Target, HNH endonuclease: MFKHGHSRDSGESPTYRSWVAMIQRCYDPASTSYESYGQRGITVCDRWRGHDGFENFLADVGERPSLKHSIDRIDNEGHYELSNCKWSTVKEQNRNRRSTRWVDFRGRTMSLAEAIELSGLPEARVKRRLYVYKWPLEDALAA

Starting minibinder: MDKRDIYIGNFYGKHKGKLYEVTYFVRRLSDDTIKVTFFLQEKDPSSSSPPEKRIMLPPQIMKVDEFYEKILENGELQQKLEEKMEKILEKQ

A model of the two together, with the target as the first chain:
Amino acid sequence: MFKHGHSRDSGESPTYRSWVAMIQRCYDPASTSYESYGQRGITVCDRWRGHDGFENFLADVGERPSLKHSIDRIDNEGHYELSNCKWSTVKEQNRNRRSTRWVDFRGRTMSLAEAIELSGLPEARVKRRLYVYKWPLEDALAA
Amino acid sequence: MDKRDIYIGNFYGKHKGKLYEVTYFVRRLSDDTIKVTFFLQEKDPSSSSPPEKRIMLPPQIMKVDEFYEKILENGELQQKLEEKMEKILEKQ
Repeated sequence: MFKHGHSRDSGESPTYRSWVAMIQRCYDPASTSYESYGQRGITVCDRWRGHDGFENFLADVGERPSLKHSIDRIDNEGHYELSNCKWSTVKEQNRNRRSTRWVDFRGRTMSLAEAIELSGLPEARVKRRLYVYKWPLEDALAA
Repeated sequence: MDKRDIYIGNFYGKHKGKLYEVTYFVRRLSDDTIKVTFFLQEKDPSSSSPPEKRIMLPPQIMKVDEFYEKILENGELQQKLEEKMEKILEKQ
């Protein structure tokens, strides 16, 4: 019995609908987004799944700020979890998704673009090492 | 099951000393019928590495009461899923 005070009539809570959409894109093969998420192996953390999954999600990320916001992964290679999620607009998500990969370089966390800039290497060479040759990040950024 | 559109849950099992997670995603089709998708994934609690694979089984349609009986009361579905996971992993 899922009778809790955290959701009302289905489809009435924007925050609940965001949680449902997140679960569906990762776990519902009928979702139009499944190919881009669940099929790629993207998951939702255990805390946001199960009996109290929505309640925990709401406590962790808060209410959806507006109908133009959706839950966004900070690292597009990562999973849905508290350290990797924030509310973002579609415009913000598209900008971030295209260009941002967060890496550890010289003891600091920074964008891949910044790390490439600091390495002094041509961007195309680093990306070829990373994505064509599948080198570890440390090797791809080495002179 | 309440009248929500979806439900997701999991359970764990062991085979040959390895821990496995079975995740189930449930979509309600009617008051008494659901569509369930099972995902099988090896878990290694001592490793920081991401799991190497997650296997999706074909979705199944069943009665809500059948789902509770097979999952909650006698464990036959859990045993079948663990056996299926074993066969899939042996083909590697």

All structures and effects on binding below are a model's predictions, plausible but not measured.

## Mutant 1: D2Y and F25Y

With D2Y and F25Y, binding was expected to increase relative to the starting design. Y25, on binder strand 2, still lay against target I23, Q24, Y27 and D28, and added hydrogen bonds to Q24 and D28, presumably through its hydroxyl. Loop residue Y2 reached target E12, and the pose shifted. Both changes were carried forward into the parent, the best design so far.

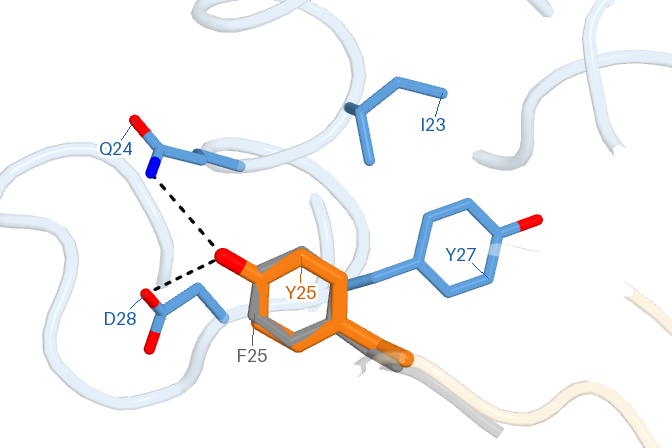
F25Y beside target I23, Q24, Y27 and D28, with the old side chain gray, the new one orange and target residues blue. Dashes in these pictures mark polar contacts in a single prediction; some don't hold up in repeat predictions, and the text doesn't count them.

## Mutant 2: F39E and Y68L

F39E with Y68L greatly weakened predicted affinity, and the parent was kept. No reliable pose emerged. F39, on binder strand 3, had rested against target Y27, where a carboxylate would probably replace a ring poorly. Y68, in the binder's helix, had made no steady contact.

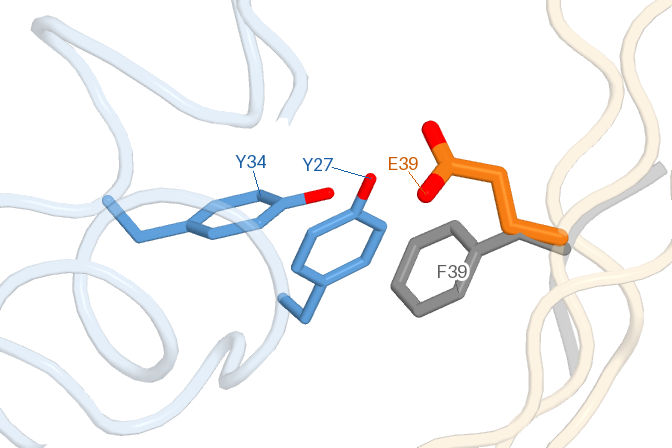
F39E laid onto the parent's pose, near target Y27 and Y34.

## Mutant 3: I8L and F39Y

Once I8L and F39Y were introduced, the modelled interaction weakened, and neither was retained. On binder strand 1, L8 kept most of isoleucine's contacts but lost target W19. Y39 added a hydrogen bond to the backbone of target Y27, while binder Y25 lost target Q24. The losses may have outweighed the new bond.

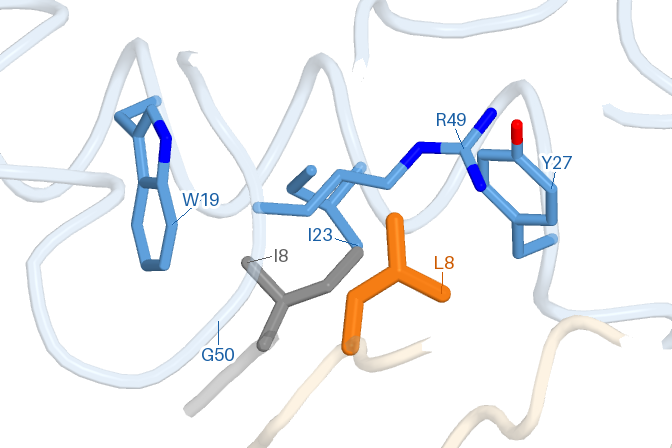
I8L among target W19, I23, Y27, R49 and G50.

## Mutant 4: F39M and Y68W

F39M and Y68W left a binder predicted to be about as good as the parent, which stayed. M39 preserved the contact with target Y27, suggesting that a flexible hydrophobic chain could substitute for the ring. W68 remained off the interface.

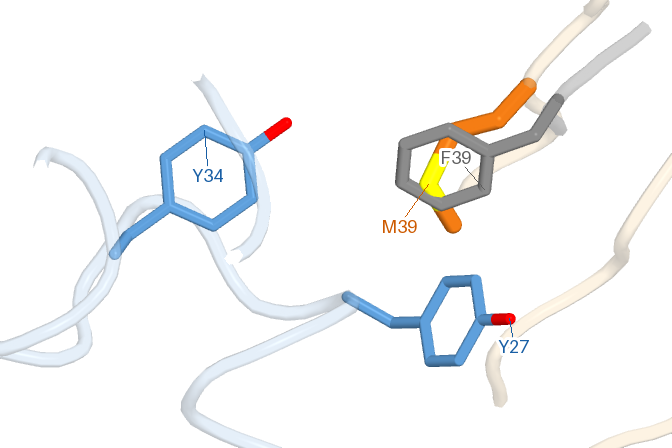
F39M beside target Y27 and Y34.

## Mutant 5: T23A and E52K

The model suggested that T23A with E52K enhanced recognition of the target, and this mutant became the parent. On strand 2, A23 gave up threonine's hydrogen bond to target R49 but still touched target Y27. Loop residue K52 only grazed target G41. Binder F39 gained target Y34, and binder Q41 hydrogen-bonded to the backbone of target G41, so either change may have helped the sheet settle.

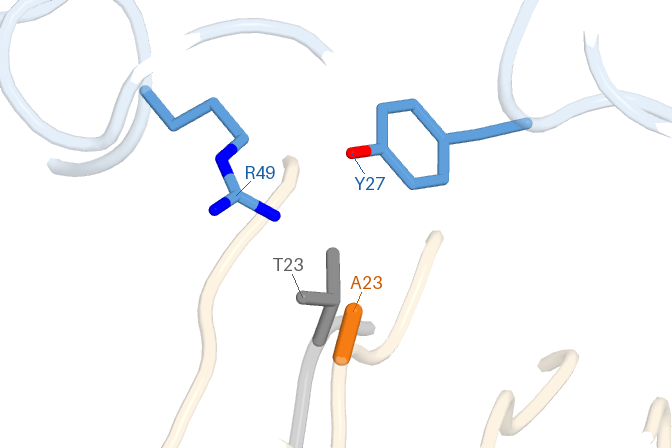
T23A beside target Y27 and R49.

## Mutant 6: I6V and E21R

There was reason to expect much weaker binding from I6V with E21R, and both were dropped. The complex could not be placed confidently. On strand 2, E21 had formed a salt bridge with target R49, which arginine would probably repel. On strand 1, valine shortened a side chain that had covered target V20 and I23.

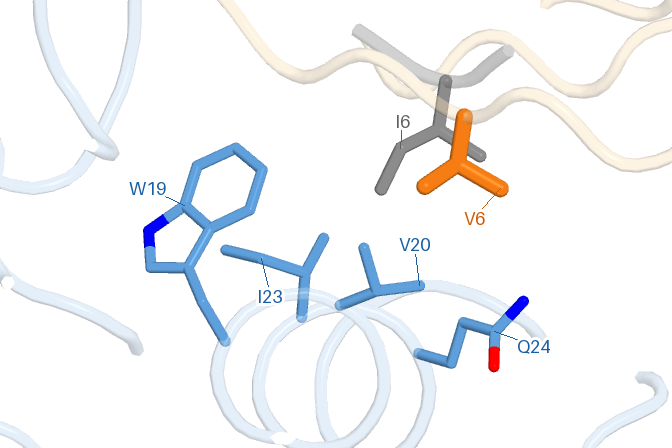
I6V near target W19, V20, I23 and Q24.

## Mutant 7: Y7F and Y25R

With Y7F and Y25R, binding was expected to fall far below that of the parent, which was kept. The pose was uncertain. Arginine removed the ring that had fitted against target I23, Y27 and D28, a plausible cause, although Y7F also altered a strand 1 residue touching target G50.

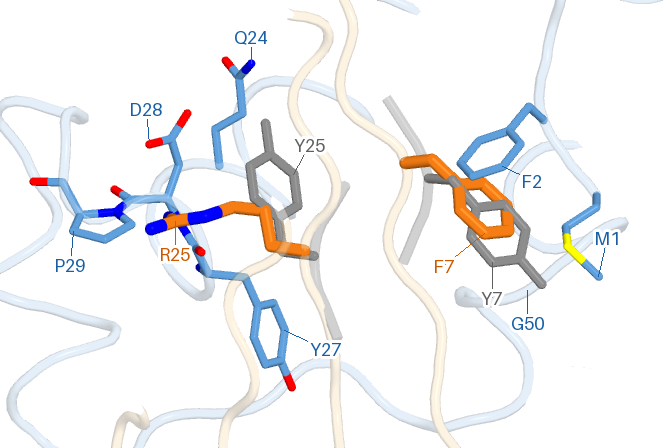
Y25R and Y7F laid onto the parent's pose, near target Q24, Y27, D28 and G50.

## Mutant 8: D5T and F67V

D5T with F67V left predicted affinity essentially as it was, and the parent stood. Neither the binder's loop position 5 nor its helix position 67 touched the target steadily before or after.

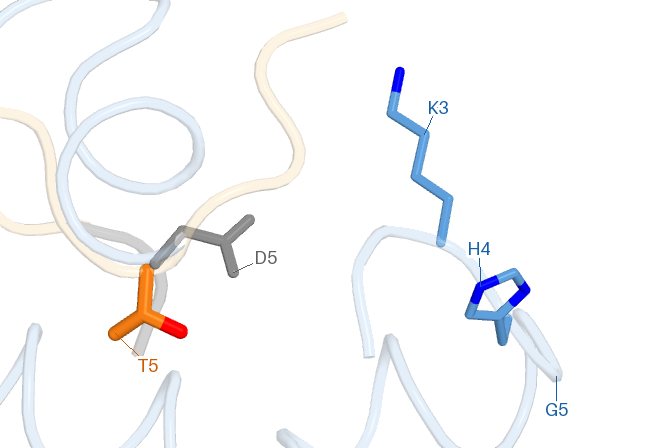
D5T near target K3, H4 and G5.

## Mutant 9: R28A and R54L

Once R28A and R54L were introduced, the computed interaction weakened sharply, and both were discarded. Binder loop residue R54 had hydrogen-bonded to the target backbone at C26, G38 and I42. Leucine's side chain cannot donate such bonds and made no lasting contact, and the pose moved. Binder position 28 was off the interface, making R54L the likelier cause.

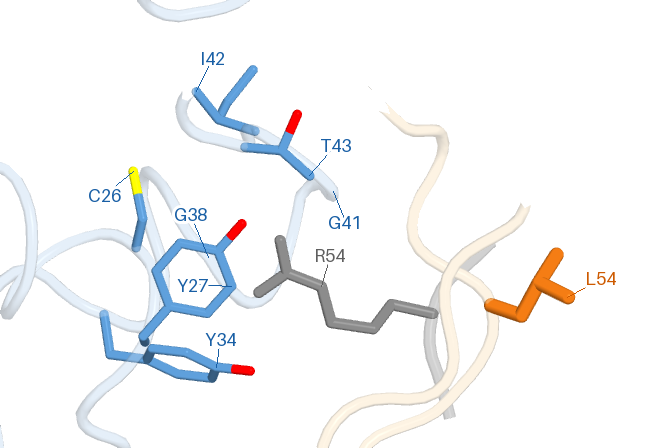
R54L near target C26, Y27, G38, G41 and I42.

## Mutant 10: Y12R and F67T

Y12R and F67T left a weaker predicted binder that was not retained. On strand 1, Y12 had lain against target D46 and hydrogen-bonded to it. Despite its complementary charge, arginine found no steady partner, and binder N10 also lost its bond to that aspartate. T67 stayed clear of the target.

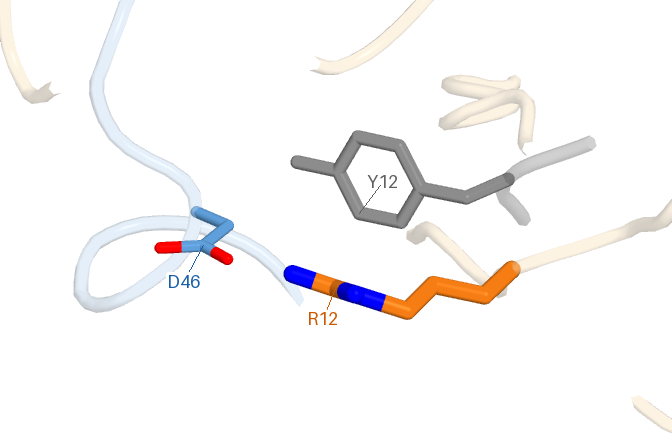
Y12R beside target D46.

## Mutant 11: Y7R and F39L

The model suggested that Y7R with F39L severely hindered recognition, so the parent remained. R7 lost target G50 and only brushed V20, while L39 kept target Y27 but lost Y34. The pose shifted, perhaps because both rings had helped seat the sheet.

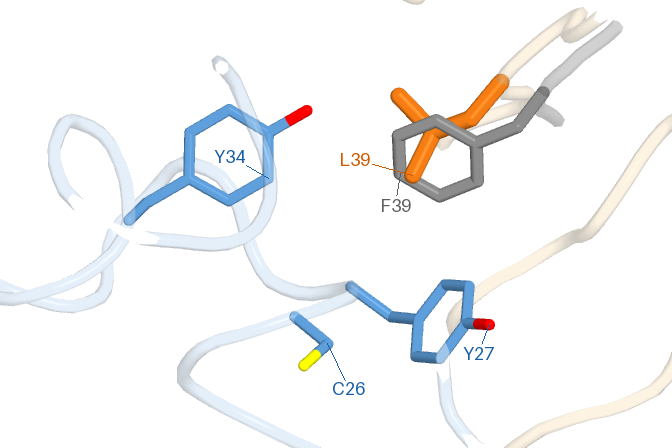
F39L near target C26, Y27 and Y34.

## Mutant 12: Y7W and F39I

Y7W with F39I was expected to make binding far weaker, and neither was kept. Without a dependable pose, the cause was unclear. Tryptophan may have been too bulky beside target G50, or branched isoleucine may have fitted target Y27 and Y34 poorly.

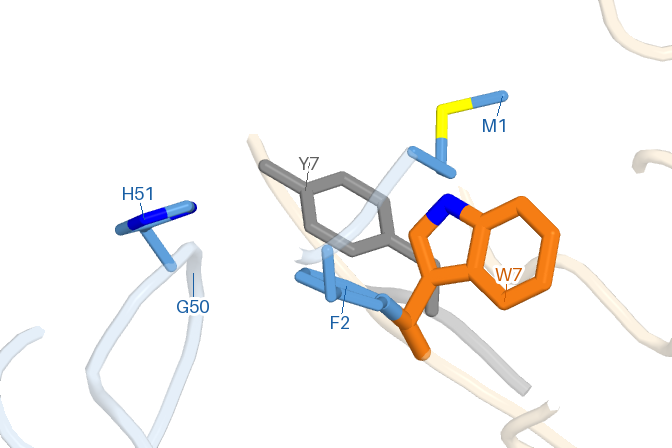
Y7W near target M1, F2, G50 and H51.

## Mutant 13: F39L and R54P

With F39L and R54P, binding was expected to decrease, and the parent stayed. Here L39 retained target Y27 and Y34. P54 rested on target G38 and Q39 but lacked arginine's hydrogen bonds to the target backbone, probably the more important loss.

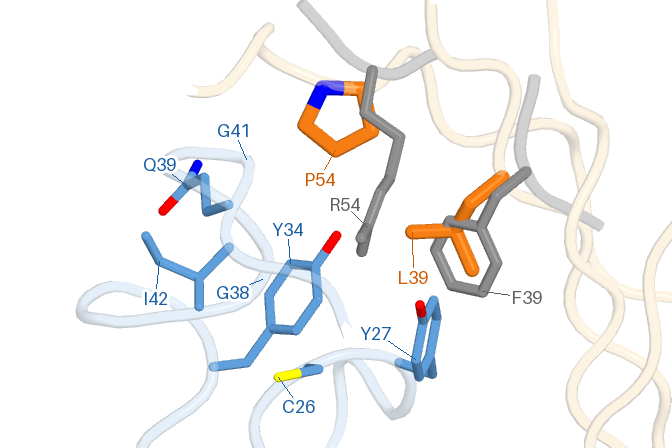
R54P and F39L near target Y27, Y34, G38 and Q39.

## Mutant 14: Y2D and Y68V

Y2D with Y68V left predicted affinity about level and was not adopted. Neither binder position had a steady contact in parent or mutant. Y2 thus appeared dispensable by this stage, hinting that F25Y was the more useful change in mutant 1.

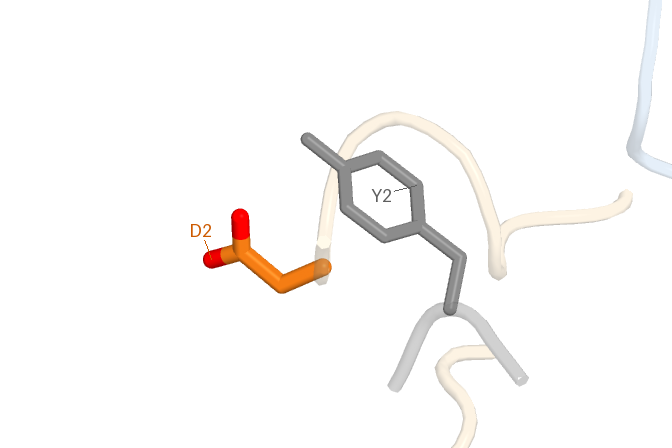
Y2D with the parent laid onto the new pose and no target residue close enough to draw.

## Mutant 15: Y7V and S48T

Once Y7V and S48T were introduced, the modelled interaction weakened, and both were dropped. V7 no longer reached target G50, while binder loop position 48 stayed off the interface, pointing to the missing ring as the probable cause.

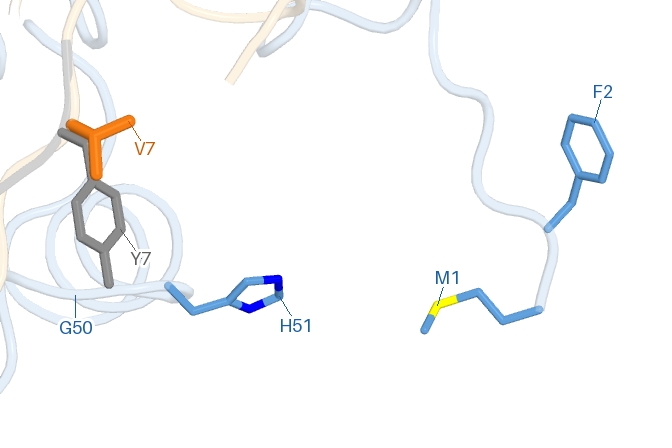
Y7V near target M1, F2, G50 and H51.

## Mutant 16: R27K and Y68E

R27K and Y68E left a stronger predicted binder, which became the parent. On strand 2, K27 preserved the salt bridge with target D28. E68 only skimmed target M1, but binder V26 now met that residue, and binder R28 and I34 met target F2. Engaging the target's N-terminus may explain the gain, though neither change was isolated.

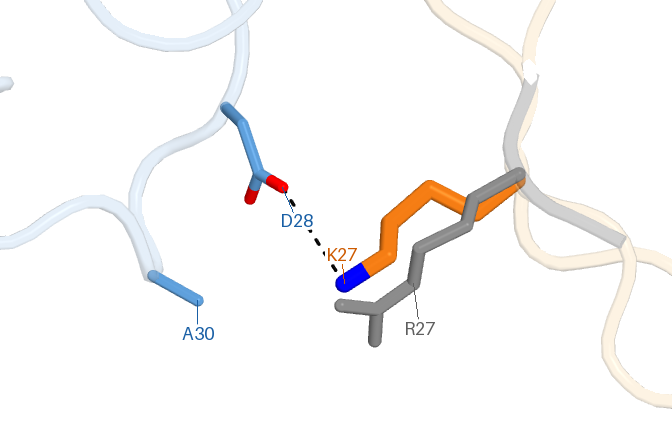
R27K beside target D28 and A30.

## Mutant 17: Y12E and F67I

The model suggested that Y12E with F67I hindered recognition, and the parent was kept. E12 lost tyrosine's hydrogen bond to target D46, whose charge would probably repel it. I67 lost phenylalanine's contact with target M1, and in the shifted pose binder Y7 left target M1 and G50.

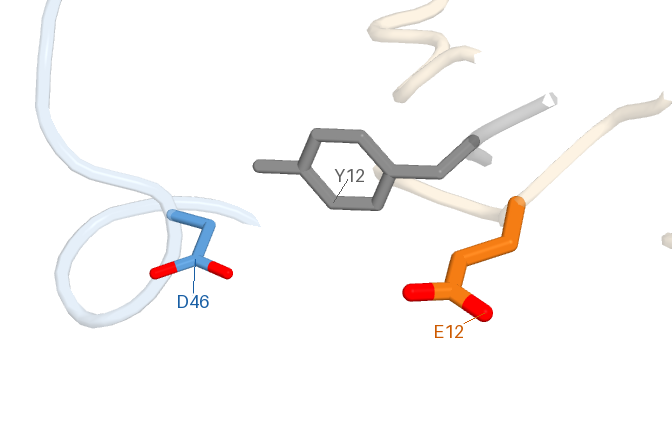
Y12E beside target D46.

## Mutant 18: R54P and V64E

There was reason to expect weaker binding from R54P with V64E, and neither was retained. Proline again forfeited the hydrogen bonds to the target backbone. In the helix, E64 lost valine's slight touch on target F2, and other contacts with target M1 and F2 disappeared, so both changes may have contributed.

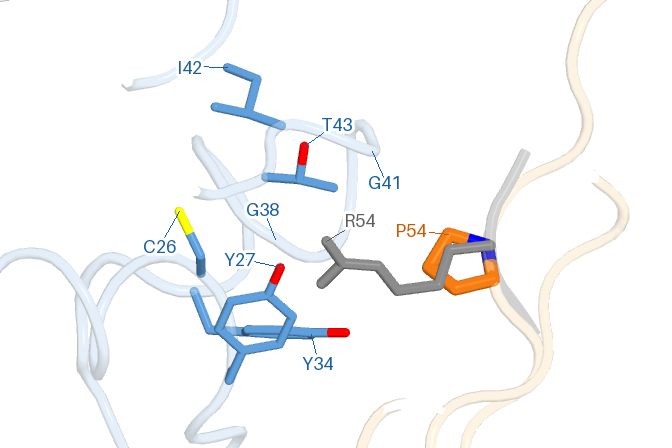
R54P near target C26, Y27, G38, G41 and I42.

## Interface requirements

Mutant 16 was the best overall. It carried D2Y, T23A, F25Y, R27K, E52K and Y68E, and was predicted to bind far better than the starting design.

Final sequence: MYKRDIYIGNFYGKHKGKLYEVAYYVKRLSDDTIKVTFFLQEKDPSSSSPPKKRIMLPPQIMKVDEFEEKILENGELQQKLEEKMEKILEKQ

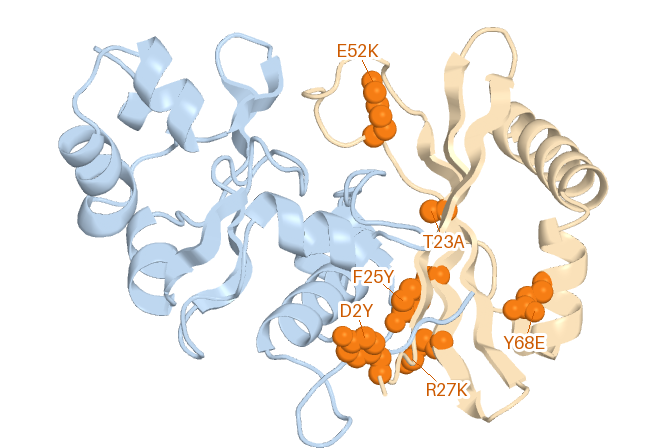
The final complex, with the target pale blue, the binder pale orange and side chains that differ from the start as orange spheres.

Because changes came in pairs, preferences at single positions remained inferences. The predictions favored a binder sheet that covered target W19, V20, I23, Y27 and Y34 with hydrophobic side chains: isoleucines at 6 and 8, a small residue at 23, and phenylalanine or possibly methionine at 39. Tyrosine suited position 25, where it both packed and hydrogen-bonded, position 12 beside target D46, and position 7 against target G50.

Around this patch, the predictions favored an acid at 21 for target R49, a base at 27 for target D28, and arginine at 54 to bond with the target backbone. Packing against target M1 and F2 also appeared useful. The changes to avoid were charging positions 7, 12, 25 or 39, reversing the charge at 21, losing the ring at 7, and removing the hydrogen-bond donors at 54.